Nanobody mutations against a Bifidobacterium breve AAA family ATPase

An isoleucine on a beta strand, ringed by side chains from the starting nanobody's CDR3 loop, marked this site on an AAA family ATPase from Bifidobacterium breve. All structures here were modelled, and every gain, loss or tie in binding was computed rather than measured.

Target sequence: MARIDLMNNERARSFFDGDLDVSRILRNISLETGVPITTDTLVLLDEIQECPRALTALKYFCEDAREYHVIATGSYMGIARHAGRTRSAKSVR

Starting nanobody: QVQLVESGGGLVQAGGSLRLSCAVSGRTFSINSMGWFRQAPGKEREFVAGITWSDGSTYVADSAKGRFTISRDNAKNSVYLQMDSLKPEDTALYYCAATRALFGGDFWPEDLFDYWGQGTQVTVSS

Predicted starting complex, target first:
């Protein structure tokens, strides 16, 4: 398992800067965690709400690298994607 | 405190179609992905299709690819599974499930799903 805590790891948040190249992102995660990443490796991104570009990167994994086991978690994301018509509950998190 | 209620199951002839619905109620703001799983008699429960809230990405298991389509209606807090070209092998109890996880790939382990419906039976006759 390669696990990244996006709340507490500023270097890891920077992996999602620039273009969202899934191979480069996986390589950086591997180097940061010391875990080789194959299609059988679980890649866990914790607190993804702390890195909105990582949330966008999930789409590129979906398009370009679906065979990799990339899973993300976050504490309050469903309403945060609401069309911006109301204040999301961002002040609570 | 999240409730999931499946509907739309029934008996259908091979080659036919069914549309399953999953109504979601309760404290839904923590749900980021939903999926359909199925369990045939004597078999393990398996992933069928899933959808993420973040961008609406959908995933369909190889056994259902090209035949099943998952969709959502956020206004009704509902998820649907359109099942076309049904085969006797599709006979199973179909479960709707919800999780706070998001997925960037085809691996949707059931252990990450916190909320489950009671299931709706689909029976496909030859």
């Amino acid at each position: 398992m390669a696990r990244i805590d996006l709340m507490n790891n500023e270097r890891a948040r920077s992996f999602f800067d620039g273009d969202l190249d899934v191979s480069r992102i996986l390589r950086n995660i591997s180097l940061e965690t010391g875990v080789p990443i194959t299609t059988d490796t679980l890649v866990l991104l914790d607190e993804i709400q702390e890195c909105p570009r990582a949330l966008t990167a999930l789409k590129y994994f979906c398009e370009d690298a679906r065979e990799y086991h990339v899973i993300a978690t976050g504490s309050y994301m469903g309403i945060a994607r609401h069309a911006g018509r109301t204040r999301s509950a961002k002040s609570v998190r | 405190q999240v409730q999931l209620v499946e509907s739309g199951g029934g008996l259908v002839q091979a080659g036919g179609s069914l549309r399953l619905s999953c109504a979601v109620s309760g404290r839904t703001f923590s749900i980021n992905s939903m999926g359909w799983f199925r369990q045939a008699p004597g078999k393990e429960r398996e992933f069928v299709a899933g959808i993420t809230w973040s961008d609406g990405s959908t995933y369909v298991a190889d056994s259902a690819k090209g035949r099943f389509t998952i969709s959502r209606d956020n206004a009704k807090n509902s998820v649907y599974l359109q099942m076309d070209s049904l085969k006797p092998e599709d006979t199973a109890l179909y479960y709707c499930a919800a999780t706070r996880a998001l997925f960037g790939g085809d691996f949707w382990p059931e252990d990450l799903f916190d909320y489950w419906g009671q299931g709706t039976q689909v029976t496909v006759s030859s």

Numbering runs sequentially along each chain, not by an antibody scheme. The isoleucine was target I71, in the strand from H69 to T73. The site also included helical residues I48, L55, L58, F61 and C62, and loop residue R66, which the binder's CDR2 reached. All mutations were in the binder.

The first variant combined D55E in CDR2 with L102W and F107Y in CDR3. Binder D55 had grazed target K59, L102 had touched L58 and paired its backbone with A72, and F107 had rested on H69 and I71. Against the starting design, the variant likely won on binding, and it became the current lead. The nanobody resettled, losing its F29 contact with target Y76. W102 kept the backbone bond and spread across target I48, L55, L58, A72 and T73, while Y107 added L42 and E55 only brushed the target. Burying the broad indole against aliphatic side chains was a plausible cause, though no mutation was isolated.

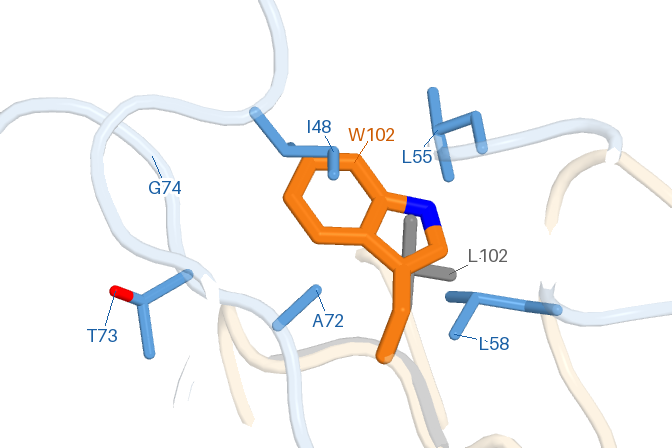
L102W near target I48, L55, L58 and A72, with the old side chain gray, the new one orange and target residues blue. Dashes in these pictures mark polar contacts in a single prediction; the text follows the consensus of the predictions, so the two can differ.

G104V altered a CDR3 glycine whose backbone had hydrogen-bonded to target C62 and V70. Incorporating it was predicted to boost affinity, and it was carried forward. Valine kept the V70 bond and met target L58, F61 and V70 with its side chain. As the binder shifted, the C62 bond and the W102 contact with T73 went, and binder D106 left R66 to bond with H69. Valine probably filled a small hydrophobic hollow that glycine had left empty.

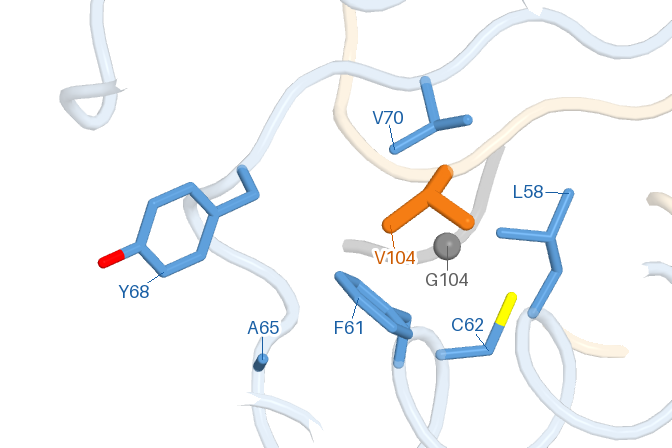
G104V among target L58, F61, C62 and V70.

T58A trimmed a CDR2 threonine that had made a backbone hydrogen bond with target R66. The prediction classed it as strongly affinity-reducing, and it was dropped. Alanine only skimmed R66, and neighboring binder Y59 lost target C62. Since alanine retains the backbone groups, the effect may have been indirect, with threonine helping to hold this stretch in position.

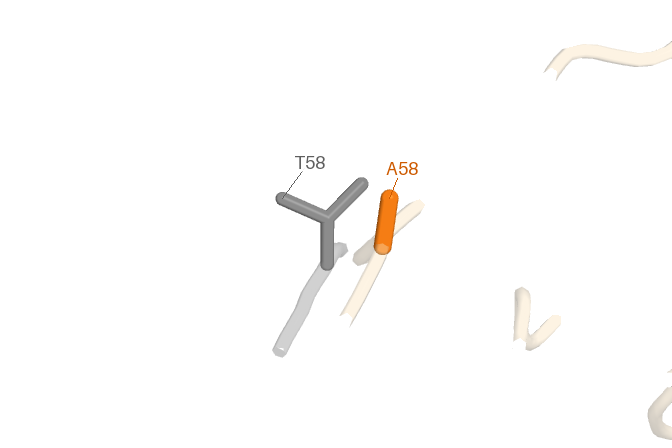
T58A, with no target residue near enough to be drawn.

W102F, L112V and D114E came together in CDR3. W102 had covered target I48, L55 and A72, L112 had touched I71 and I79, and D114 had no lasting contact. What they produced was much weaker predicted binding. No reliable complex emerged, so there were no new contacts to read. Shrinking two hydrophobic side chains at once may have left too little surface buried.

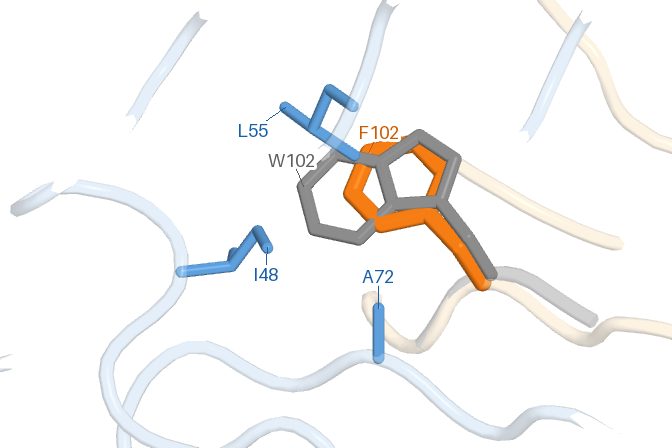
W102F overlaid on the current lead's complex, beside target I48, L55 and A72.

Next came T58N, Y59T and Y107I. Binder T58 had bonded to target R66, Y59 had lain against C62 and R66, and Y107 had spanned L42, H69 and I71. Once these were made, the modelled interaction was severely undermined. N58 preserved the backbone bond, but in the altered arrangement T59 hardly reached R66 and I107 kept only H69. The D106 bond to H69 and the L112 contact with I79 also disappeared. The two lost rings were likelier culprits than the asparagine, as short branched side chains cover less surface.

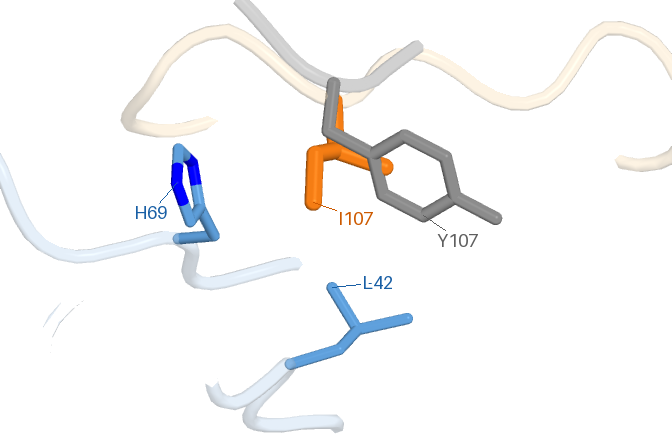
Y107I beside target L42 and H69.

D111E lengthened a CDR3 aspartate that had touched target A83. Against the current lead it likely tied on binding, and the lead stayed unchanged. Glutamate touched T86 instead, apparently trading one peripheral contact for another while keeping the same charge.

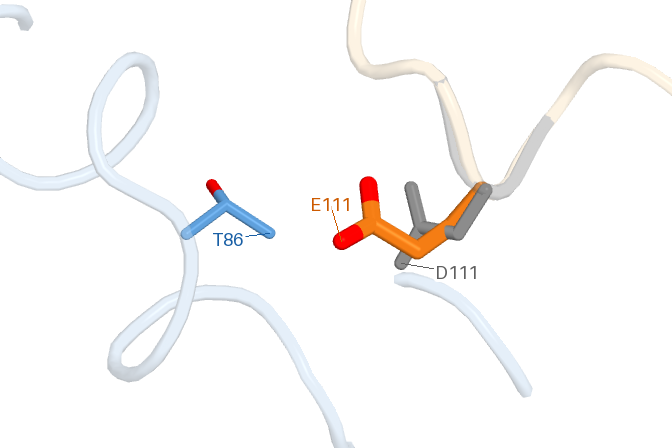
D111E next to target T86.

Y59R, A101I and L112F replaced the tyrosine on target C62 and R66, a CDR3 alanine grazing A72, and the leucine on I71 and I79. Incorporating them was expected to reduce affinity sharply. R59 sat close to target R66, positive beside positive. I101 and F112 both reached I71, and F112 met L42, but the binder moved: Y107 lost I71, S57 lost C62, and D106 swapped H69 for a salt bridge and backbone bond with R66. Charge repulsion and crowding around I71 could each have contributed.

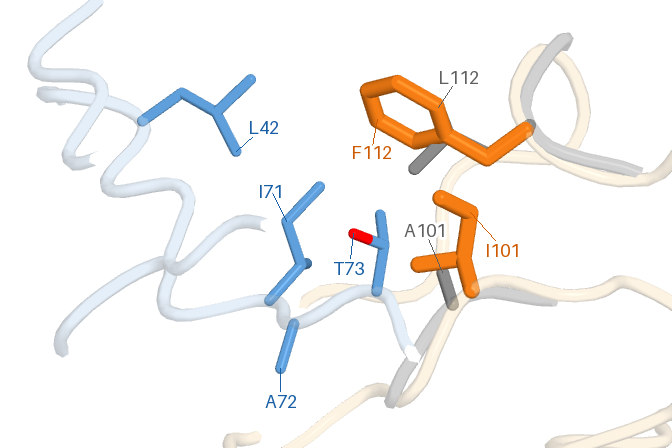
L112F and A101I near target L42, I71, A72 and T73.

V104F enlarged the valine seated against target L58, F61 and V70. Its computed classification was affinity-reducing, by a wide margin. The ring kept L58 and V70, along with the backbone bond, but left F61 for L55, K59 and A72. The displaced binder gained contacts around target T73 and G74 while losing those of S57 with C62, T58 with R66 and D106 with H69. Phenylalanine seemed too large for the hollow, prying other parts of the interface away.

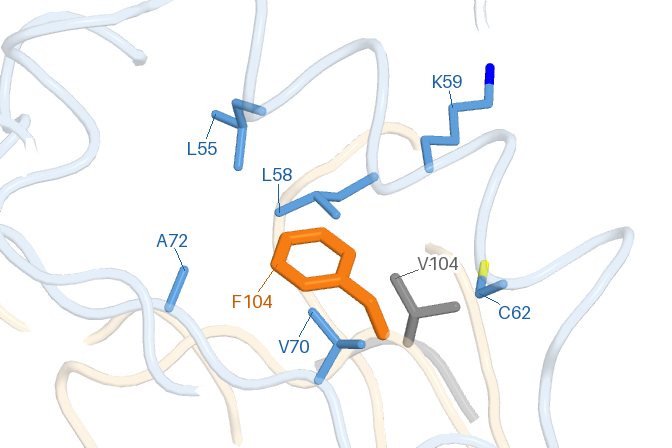
V104F among target L55, L58, K59, V70 and A72.

A101L, W102L and E110D followed. A101 had been at the fringe of target A72, W102 had occupied the I48 and L55 patch, and E110 had no steady partner. The predicted result was far weaker binding. L101 reached I71 and T73, but L102 held only A72, and D110 remained unengaged. The binder shifted, D106 returned from H69 to R66, and the S57 contact with C62 and Y107 contact with I71 vanished. Uncovering the hydrophobic patch was a likely cost, although bulk at 101 may also have interfered.

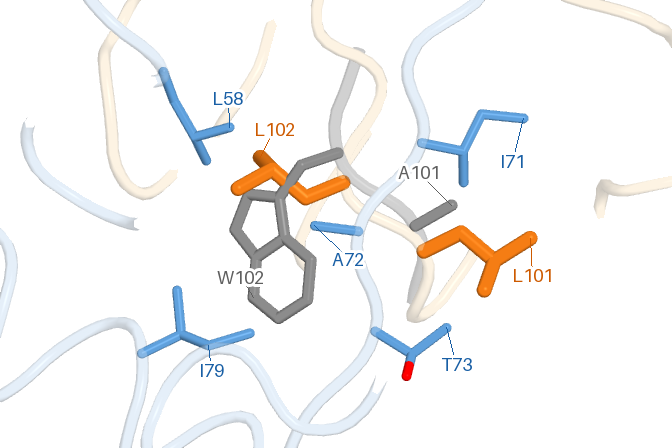
W102L and A101L near target L58, I71, A72 and T73.

V104Q put an amide in place of the valine that had nestled against target L58, F61 and V70. With this mutation made, the predicted interaction was badly undermined, and no dependable bound arrangement was found. Glutamine is longer and polar, and burying its amide among nonpolar side chains would presumably leave its hydrogen-bonding needs unmet.

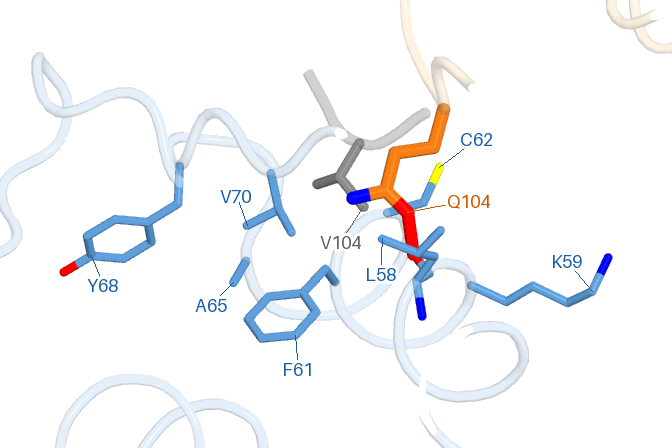
V104Q with target L58, F61, C62 and V70 nearby.

A101E, W102I and F103I rewrote consecutive CDR3 residues, which had respectively brushed target A72, covered I48, L55 and A72, and leaned on I71. Against the current lead, this variant likely lost heavily on binding. Its placement was too uncertain to assign contacts. Removing two aromatic rings and adding a charge beside a hydrophobic strand were all plausible liabilities.

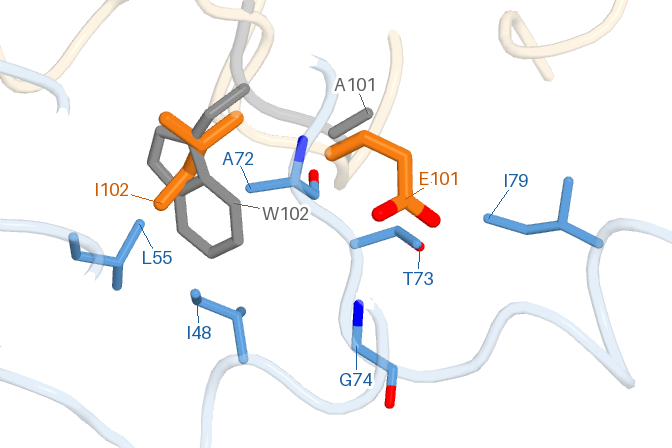
W102I and A101E overlaid on the current lead's complex, near target I48, L55, A72 and T73.

S57G, V104T and D114N changed the CDR2 serine touching target C62, the valine in the L58, F61 and V70 hollow, and an aspartate with no stable contact. Incorporating them was predicted to lower affinity greatly. G57 lost C62 and N114 found no partner. T104 kept valine's contacts and added a hydrogen bond to the V70 backbone, yet the binder slid, gaining T73 through W102 but loosening at H69, I71 and I79. A hydroxyl may have suited the hollow less than a methyl, or glycine may have made CDR2 too flexible.

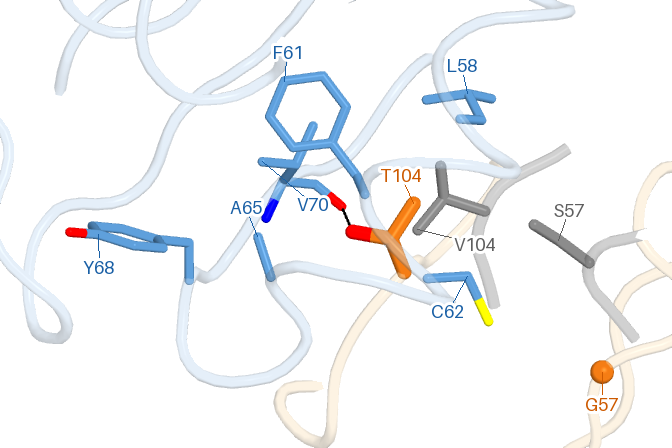
V104T and S57G near target L58, F61, C62 and V70.

F29S in CDR1 was combined with E55D and W102V. F29 no longer had a consistent contact, binder E55 had grazed target K59, and W102 had lain across I48, L55 and A72. The combination was computed to be markedly affinity-reducing, and it yielded no credible complex. The tryptophan was the chief suspect, since the other two residues had contributed little direct contact.

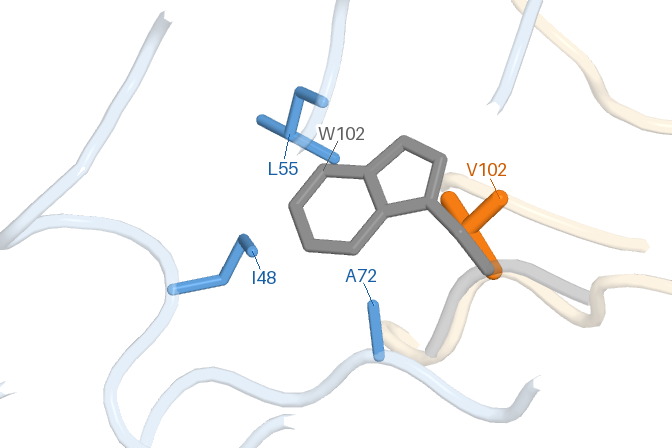
W102V overlaid on the current lead's complex, beside target I48, L55 and A72.

W102Y, V104G and L112I altered the residues facing target I48 and L55, the F61 hollow, and I71 and I79, respectively. What they gave in the model was much weaker binding. Y102 still covered I48 and L55 and added L58 and Y76, but G104 offered only backbone bonds and I112 lost I79. With the binder repositioned, N32 bonded to target G74, D106 traded H69 for the R66 salt bridge, and S57 left C62. Undoing the favorable G104V probably explained part of the loss, so tyrosine at 102 could not be judged alone.

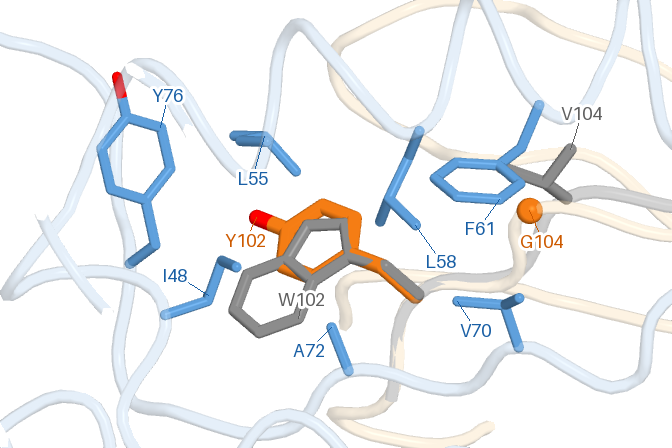
W102Y and V104G among target I48, L55, L58, F61, V70 and Y76.

Y59F and D106T were tried with D111E. Y59 had rested on target C62 and R66, D106 had bonded to H69, and D111 had touched A83. Once they were made, the predicted interaction was strengthened, and this variant became the current lead. F59 kept both contacts, T106 made a backbone hydrogen bond with H69, and E111 had no persistent partner. Because D111E alone had tied, the gain probably came from 59, 106 or both. The contacts did not explain it well, though shedding a hydroxyl and a charge could have eased the cost of displacing water.

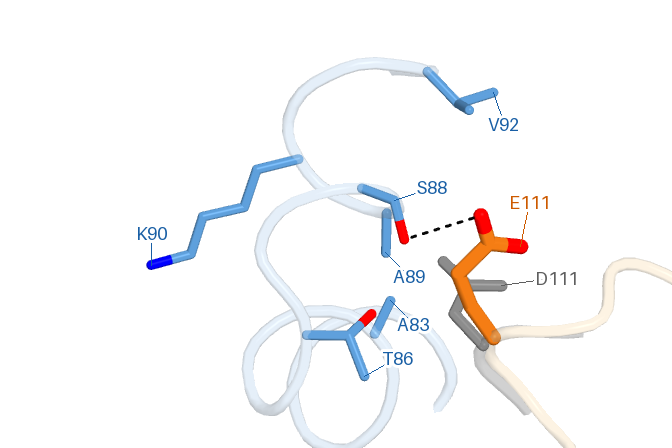
D111E with target A83, T86, S88 and K90 nearby.

T106K, Y107K and E111L replaced the threonine bonded to target H69, the tyrosine across L42, H69 and I71, and the unpartnered glutamate. Against the current lead, they likely lost on binding and were not kept. K106 retained the backbone bond and L111 stayed unengaged. K107 bonded to the backbone of target D40 and touched H69, but gave up L42 and I71. As the binder moved, S30 met target Y76 and L112 lost I79. The new polar bond apparently did not repay the lost hydrophobic cover.

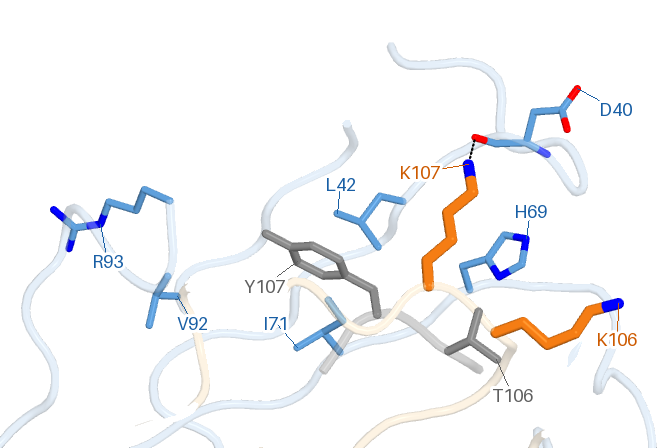
Y107K and T106K near target D40, L42, H69 and I71.

The best design overall carried D55E, Y59F, L102W, G104V, D106T, F107Y and D111E. It was predicted to bind far better than the start, with a confidently modelled interface.

Final nanobody: QVQLVESGGGLVQAGGSLRLSCAVSGRTFSINSMGWFRQAPGKEREFVAGITWSEGSTFVADSAKGRFTISRDNAKNSVYLQMDSLKPEDTALYYCAATRAWFVGTYWPEELFDYWGQGTQVTVSS

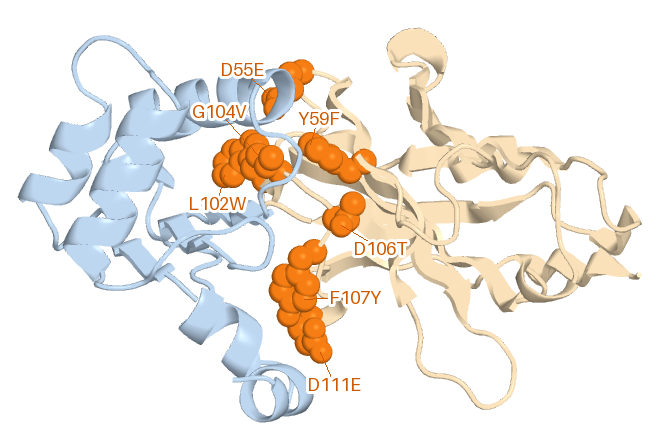
The whole final complex, with the target pale blue, the binder pale orange and side chains that differ from the start as orange spheres.

The predictions favored a CDR3 that paired its backbone with target V70 and A72 and covered the hydrophobic surfaces on either side of that strand. Position 104 gave the clearest evidence: it wanted valine, small and nonpolar, against target F61 and V70, while glycine, phenylalanine and glutamine each did worse. Position 102 favored tryptophan over target I48, L55 and L58, although it was only ever changed alongside other residues. Around target I71, the preferred set was F103, Y107, P109 and L112, with alanine kept at 101. In CDR2, the predictions favored threonine at 58 and an aromatic ring at 59 against target C62 and R66. Neutral threonine served at 106 beside target H69, and 111 accepted either acidic residue.

The things to avoid, on these predictions, were bulk or polarity at 104, alanine at 58, loss of the rings at 59, 102 and 107, and a positive charge next to target R66. Added hydrogen bonds and the R66 salt bridge did not rescue variants that gave up hydrophobic fit.